# Antibody swaps against a Eubacteriales transcriptional repressor

The binder, an antibody Fv, covers a largely helical surface of a Eubacteriales transcriptional repressor, where alanine, valine and leucine side chains lie among polar and charged neighbours.

Target sequence: MQRQTPQRRAILSVVSAASSPLTAEQVYGAVTEAFPHLALTTVYRGLDAYVDAGLVRRSIYDDGVARYEIAAEHRHFLTCTRCKKSVPLSVCPFEQLEEQLVRETGFQISGHKMEFFGLCPDCAERNEREG

Starting design: VH: QVQLVQSGAEVKKPGASVKVSCKASGYTFTDYDYSWVRQAPGQGLEWMGVISYGGSTNYAQKLQGRVTMTTDTSTSTAYMELRSLRSDDTAVYYCARDIVKIFSVWGQGTTVTVSS VL: DIQMTQSPSSLSASVGDRVTITCRASEDIYVPVSWYQQKPGKAPKLLIYADEFRLTGVPSRFSGSGSGTDFTLTISSLQPEDFATYYCQQIKGNGTFGQGTKLEIK

Predicted structure:
């Protein structure tokens, strides 16, 4: 296993601490609180390394900007298409379905992918007033 | 110089509202979120909520319905309004610059006293 | 709602002592914990982010660690300026603080 630098651990810790997927610039802003001379390219390389290792998931949002989250966490996010706020779902909506599929098929299910997009209440209210 | 400067102390009666301002300088206002934290006399820190750039908010459950957080990007100012004040809302109210719950820059605090 | 419980509530110690302050989460959390120092009449100061990362300017005598639901702040050799109240904060979700630990001169 490759030795992890303090900068690499900080990048992973920031992604792990986030309540929603982060852009590389958000990760950079957070990590530079402890490592003020860290280059943005170092953050991209660290995130890329974690994606390649399967520890972090990269997703491209409708604004064309990549966001990063812990791959191993079994969480689904509802993302506002306007303000880009992400809210985690308190329950995986597929848990009952997966249990049923295991019962019916005998498969050992190791995961699934699902993301939700829409307008948060604040942005929906703002659209009604502006629109 | 990076700083957050809050509005001055307030004395209010029960049932009133208070709105505290938090003006940022020395950095790009819209690169950060703004959290509010209060501290009653002799008590610990209580996180109240956060407002993100673009206006989305997340409030502490016990304050839902009584608190509103806003920003004005043209003046680089965050605001927190607390309504229906009670005596146990007496506290020092802080704003903090927030990125992934890194509160590295704090305002000086605003004392709000609620008394009959 | 994840509650953070600090222990001890207060602690008396002498300059040069090693002290450990503990913070426990009410639920199993994977996200690390941050630590703040607060002196009377001042805003809190962030010392340690995400268990182990000292902010710029924080002395190396401050260190943190954590696993599962138990998180610690250690001051390896107390200095006169370290007598203050210390707070932990879980940083996943809503940013809930512990109740605080007051560190006093013996």
């Amino acid at each position: 296993m490759q030795r992890q630098t303090p900068q690499r651990r900080a990048i992973l810790s920031v992604v792990s601490a986030a309540s929603s997927p982060l852009t590389a610039e958000q990760v950079y802003g957070a990590v530079t609180e402890a490592f003020p001379h860290l280059a943005l390219t170092t953050v991209y390389r660290g995130l890329d390394a974690y994606v390649d290792a399967g520890l972090v998931r990269r997703s491209i949002y409708d604004d064309g900007v990549a966001r990063y989250e812990i791959a191993a966490e079994h969480r689904h996010f509802l993302t506002c298409t306007r303000c880009k706020k992400s809210v985690p779902l308190s329950v995986c909506p597929f848990e009952q379905l997966e249990e049923q599929l295991v019962r019916e098929t005998g498969f050992q299910i190791s995961g699934h992918k699902m993301e939700f997009f829409g307008l948060c209440p604040d942005c929906a209210e703002r659209n009604e007033r502006e629109g | 110089q990076v700083q957050l400067v809050q509005s001055g102390a307030e004395v209010k009666k029960p049932g009133a509202s208070v709105k505290v301002s938090c003006k940022a300088s020395g950095y790009t206002f819209t690169d950060y979120d703004y959290s509010w934290v209060r501290q009653a006399p002799g008590q610990g820190l209580e996180w109240m909520g956060v407002i993100s750039y673009g206006g989305s908010t997340n409030y502490a459950q016990k304050l839902q319905g009584r608190v509103t957080m806003t920003t004005d990007t043209s003046t680089s100012t965050a605001y927190m309004e607390l309504r229906s004040l009670r005596s146990d809302d007496t506290a020092v109210y802080y704003c903090a610059r927030d990125i992934v719950k890194i509160f590295s820059v704090w305002g000086q605090g605003t004392t709000v006293t609620v008394s009959s | 709602d994840i509650q953070m419980t600090q222990s001890p509530s207060s602690l008396s110690a002498s300059v040069g002592d090693r002290v450990t302050i503990t913070c426990r989460a009410s639920e199993d959390i994977y996200v690390p914990v941050s630590w703040y120092q607060q002196k009377p009449g001042k805003a809190p100061k962030l010392l340690i982010y995400a268990d182990e990362f000292r902010l710029t300017g924080v002395p190396s005598r401050f260190s943190g660690s954590g696993s599962g639901t138990d998180f610690t702040l250690t001051i390896s050799s107390l200095q006169p300026e370290d007598f203050a109240t210390y707070y932990c904060q879980q940083i996943k979700g809503n940013g809930t603080f512990g109740q605080g630990t007051k560190l006093e001169i013996k």

Binder residues are marked HC (heavy chain) or LC (light chain) and numbered sequentially along each chain; unmarked residues are the target's. All structures and effects on binding are computed predictions, not measurements.

## HC Ile102Thr and LC Phe53Tyr

Can these swaps be regarded as beneficial for engaging the target?

Result: No, they are predicted to be detrimental. HC Ile102 originally rests against Ala30 and Glu33, and LC Phe53 against Arg9 and Ala10. Both swaps introduce hydroxyls, which may suit this packing poorly, but the variant cannot be placed reliably and neither swap is isolated.

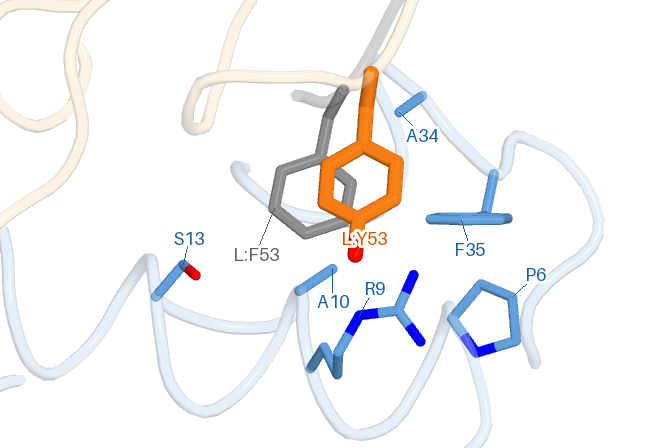
LC Phe53Tyr overlaid on the earlier pose near Arg9 and Ala10, with the old side chain gray, the new orange and target residues blue. Dashes in these pictures mark polar contacts in a single prediction; some don't hold up in repeat predictions, and the text doesn't count them.

## HC Ser104Gly

Would you keep this variant or drop it?

Result: Drop it; predicted binding suffers. HC Ser104 hydrogen-bonds to Glu33. Glycine removes the hydroxyl and may loosen the loop, though the variant's position is uncertain.

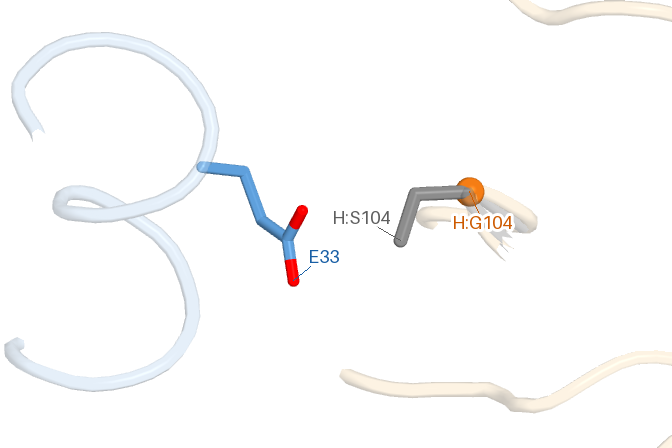
HC Ser104Gly beside Glu33, overlaid on the earlier pose.

## LC Val31Phe

Does this variant retain less affinity than the best design so far?

Result: Yes, it is predicted to retain less. LC Val31 has no consistent target contact and the variant has no dependable pose, so contacts leave the loss unexplained.

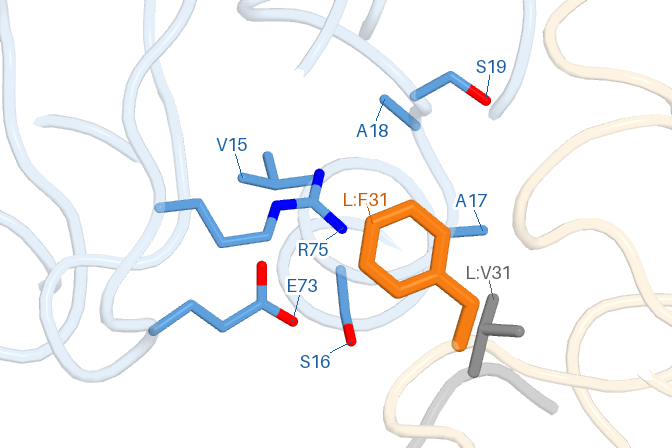
LC Val31Phe near Ser16 and Ala17, overlaid on the earlier pose.

## LC Ile91Ala

Is it true that this swap would leave binding unaffected?

Result: No, binding is expected to drop. LC Ile91 lies against Ala17. Alanine is probably too short to cover that methyl group, although no reliable pose confirms this.

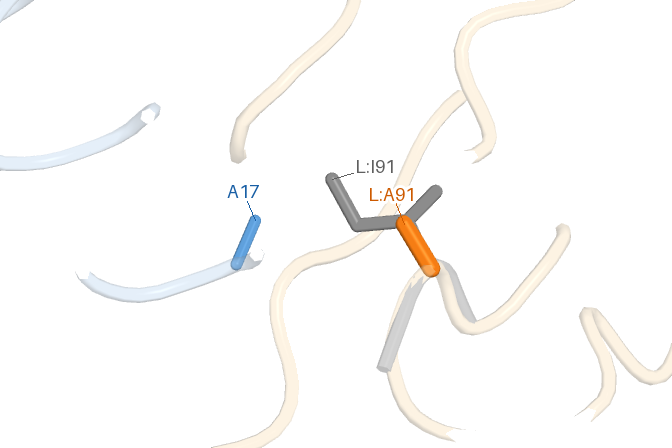
LC Ile91Ala beside Ala17, overlaid on the earlier pose.

## LC Pro32Leu

Can this swap be considered beneficial for binding?

Result: Yes, the predicted benefit is large, and the swap is carried forward. LC Pro32 makes no lasting contact, whereas leucine reaches Ser16 and Ala17. LC Tyr30 also meets Ser16, and HC Lys101 gains hydrogen bonds to Ser19 and the Ala17 backbone. Fuller coverage of this patch appears to outweigh a lost salt bridge between LC Lys92 and Glu73.

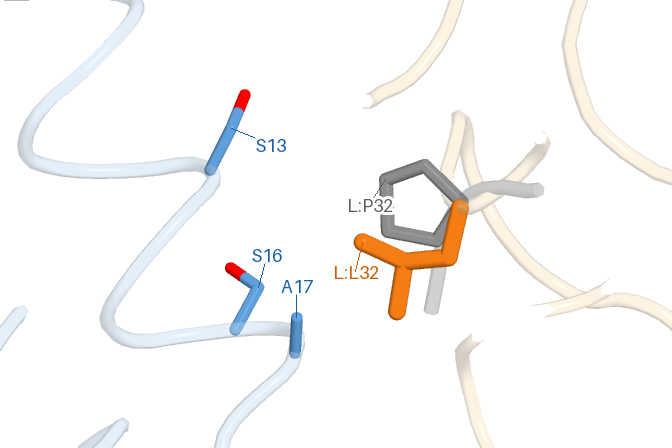
LC Pro32Leu with Ser13, Ser16 and Ala17.

## HC Val100Met and HC Lys101His

Would you keep this pair or drop it?

Result: Drop it; modelled binding suffers greatly. HC Val100 nestles among Val14, Ala17, Ala18, Leu22 and Ala30. Methionine may crowd them, and histidine may lose the hydrogen bonds of HC Lys101. Without a trustworthy pose, both explanations remain tentative.

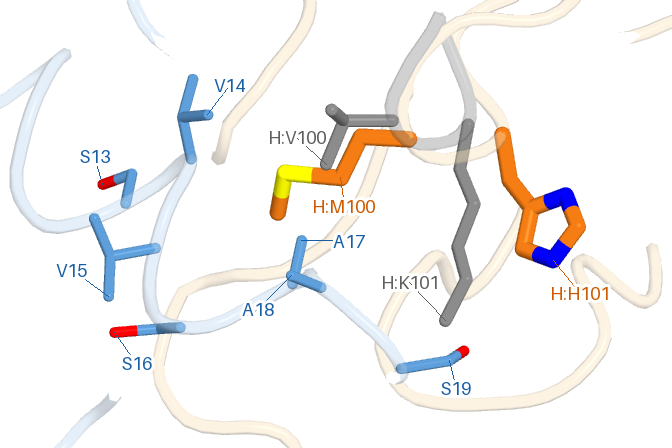
HC Val100Met and HC Lys101His near Val14, Ala17 and Ser19, overlaid on the earlier pose.

## HC Tyr32Phe and HC Val100Leu

Does this variant hold less affinity than the best design so far?

Result: Yes, its predicted affinity is far lower. HC Tyr32 only grazes Glu33, while HC Val100 is closely surrounded. Crowding by leucine is therefore plausible, but the new pose is unresolved and either swap could be responsible.

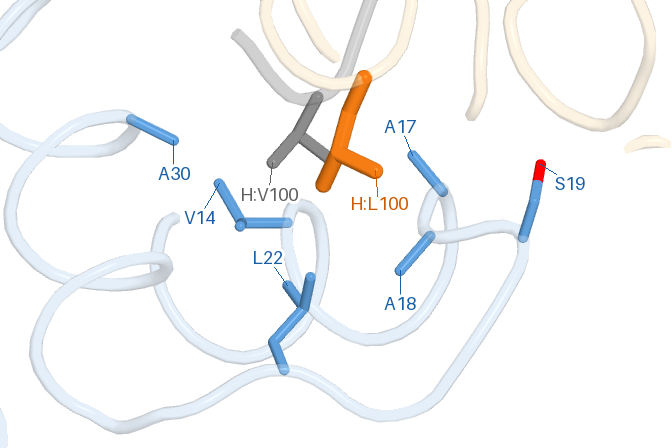
HC Val100Leu near Val14, Ala18 and Leu22, overlaid on the earlier pose.

## HC Val100Ala and HC Ser104Thr

Is it true that these swaps would leave binding unchanged?

Result: No, binding is predicted to rise, and both are carried forward. HC Ala100 still touches Val14, Ala17 and Ala18 but releases Leu22 and Ala30. HC Thr104 merely brushes Glu33, where serine made a hydrogen bond.

Hydrogen bonds form from the HC Asp31 backbone to Gln26 and from HC Tyr53 to Arg67, while HC Arg97 loses its salt bridge to Glu33 and HC Lys101 its bond to Ser19. The smaller alanine may let the loop settle differently, but neither swap can be credited alone.

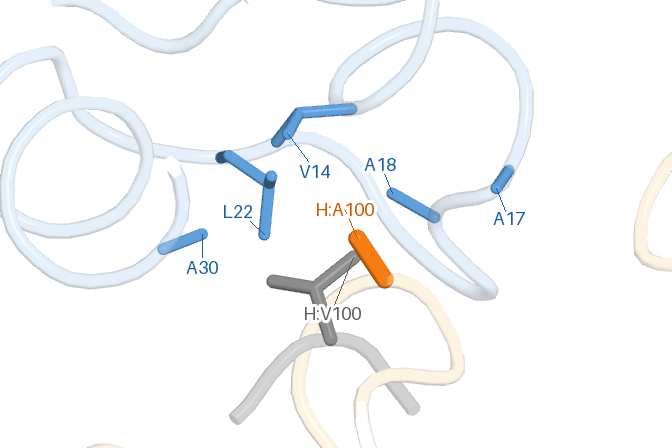
HC Val100Ala with Val14, Ala17, Ala18, Leu22 and Ala30.

## HC Tyr53Arg

Can this swap be regarded as beneficial?

Result: No, it is predicted to be inconsequential, so tyrosine stays. Hydrogen bonds to Arg67 and the Pro21 backbone give way to bonds with Ser20 and Gln26, and HC Ile99 leaves Ala30. The exchange seems roughly even.

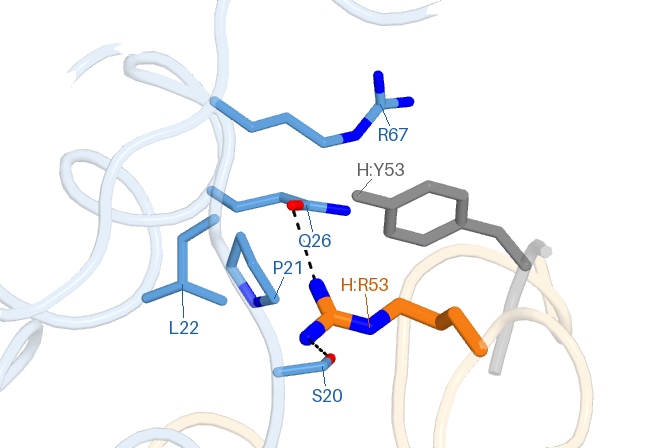
HC Tyr53Arg with Ser20, Pro21, Gln26 and Arg67.

## HC Ala100Val and LC Leu32Arg

Should this variant be kept or dropped?

Result: Drop it; computed binding falls sharply. Valine regains Leu22 and Ala30, while arginine replaces leucine's packing against Ser13 and Ser16 with a hydrogen bond to Ser16. The binder shifts, recovering the Glu33 salt bridge but losing its hydrogen bonds to Gln26 and Arg67. A charged side chain may suit this uncharged patch poorly, though valine could contribute too.

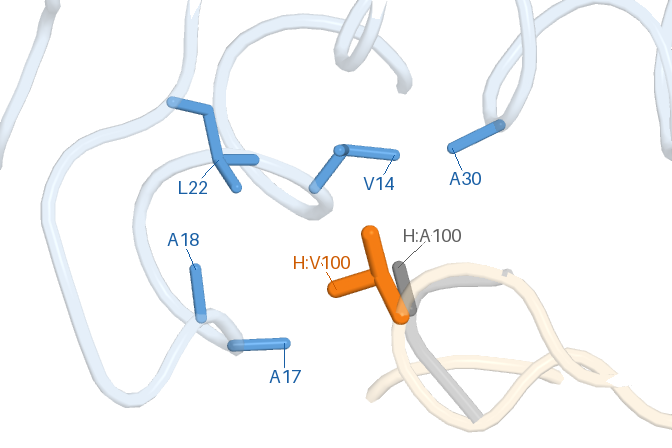
HC Ala100Val near Val14, Leu22 and Ala30, with the old binder overlaid on the new pose.

## LC Phe53Ile and LC Ile91Ala

Does this variant retain less affinity than the best design so far?

Result: Yes, it is predicted to retain far less. The LC Phe53 ring spans Pro6, Arg9, Ala10 and Phe35, whereas isoleucine reaches only Ala10 and Phe35. LC Ala91 scarcely reaches Ala17, which isoleucine covered. Lost packing probably outweighs gains elsewhere, including the HC Arg97 salt bridge to Glu33.

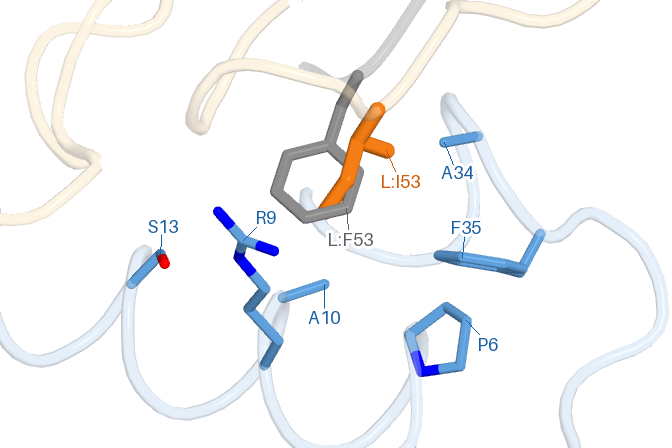
LC Phe53Ile with Pro6, Arg9, Ala10 and Phe35.

## LC Val33Leu and LC Leu55Ile

Is it true that this pair would leave binding unaffected?

Result: No, modelled binding rises, and both swaps are carried forward. LC position 33 has no consistent target contact before or after, and LC position 55 stays against Glu33. However, HC Arg97 regains its salt bridge to Glu33, which HC Thr104 now both packs against and hydrogen-bonds, while HC Tyr53 loses Arg67. The benefit may be indirect, through repacking around the glutamate.

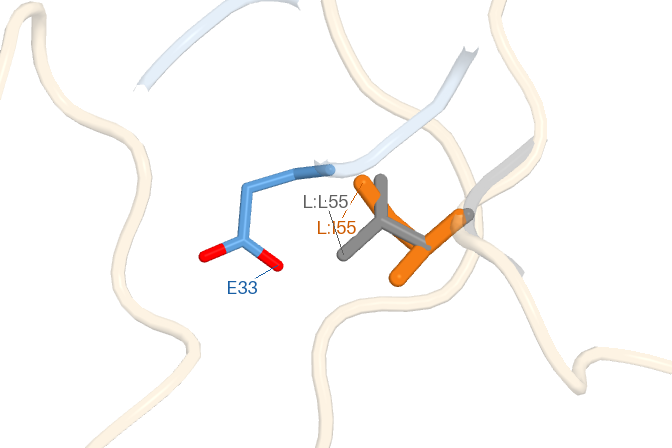
LC Leu55Ile beside Glu33.

## HC Ile99Leu and LC Gly93Ser

Can these swaps be considered beneficial for engagement?

Result: No, predicted binding is about the same, and neither is adopted. Leucine keeps isoleucine's contacts with Gln26 and Ala30 but loses Leu22, suggesting that contact is dispensable. Neither residue at LC position 93 steadily touches the target.

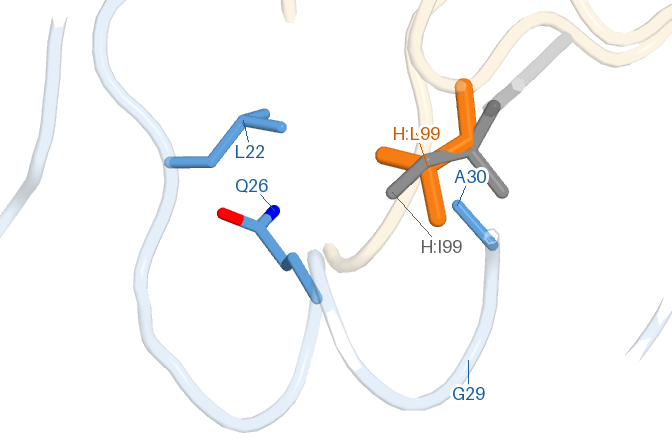
HC Ile99Leu with Leu22, Gln26 and Ala30.

## HC Ile102Leu

Would you keep this swap or drop it?

Result: Either way; predicted binding hardly shifts, and isoleucine stays. Both isomers lie against Ala30 and Glu33, so their different branching seems to matter little here.

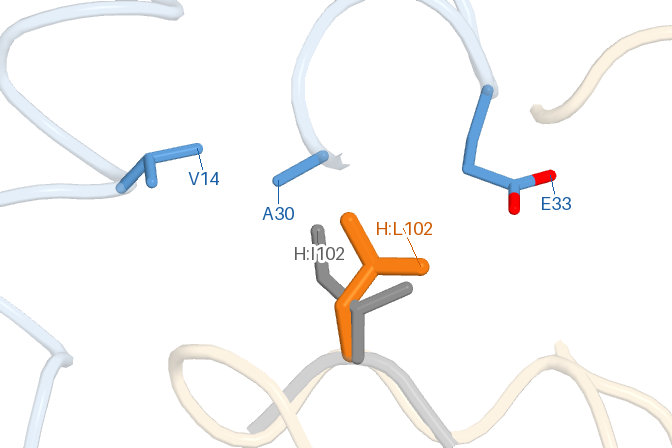
HC Ile102Leu with Val14, Ala30 and Glu33.

## The resulting design and what the target wants

The best design overall combines HC Val100Ala and HC Ser104Thr with LC Pro32Leu, LC Val33Leu and LC Leu55Ile. It has a confidently modelled interface and is predicted to bind far better than the start.

Final design: VH: QVQLVQSGAEVKKPGASVKVSCKASGYTFTDYDYSWVRQAPGQGLEWMGVISYGGSTNYAQKLQGRVTMTTDTSTSTAYMELRSLRSDDTAVYYCARDIAKIFTVWGQGTTVTVSS VL: DIQMTQSPSSLSASVGDRVTITCRASEDIYVLLSWYQQKPGKAPKLLIYADEFRITGVPSRFSGSGSGTDFTLTISSLQPEDFATYYCQQIKGNGTFGQGTKLEIK

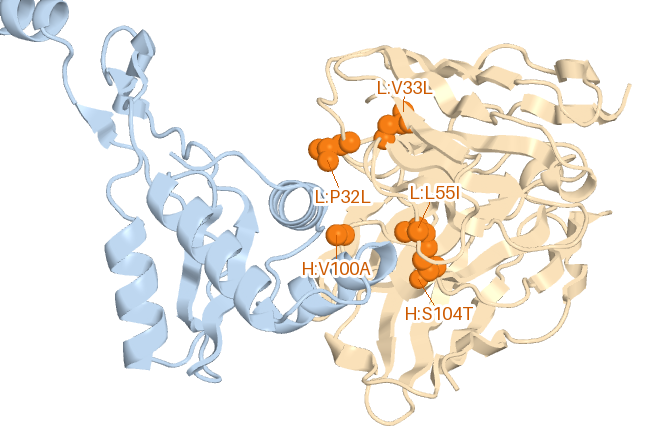
The final complex, with the target pale blue, the binder pale orange and changed side chains as orange spheres.

The predictions favor closely fitted nonpolar side chains along Ser13 to Ala18: leucine at LC 32, isoleucine at LC 91 and, judging only from paired swaps, alanine at HC 100. HC Lys101 adds hydrogen bonds alongside. HC 99 and HC 102 accept isoleucine or leucine over Ala30, while LC Phe53 supplies a broad ring between Pro6 and Phe35.

The favored design also partners the target's charges: LC Glu52 meets Arg9, and HC Arg97, HC Thr104, LC Ile55 and LC Thr56 surround Glu33.

The predictions argue against glycine at HC 104, phenylalanine at LC 31 and alanine at LC 91. Less certainly, because these swaps come in pairs, they disfavor bulk at HC 100, arginine at LC 32, threonine at HC 102, and tyrosine or isoleucine at LC 53.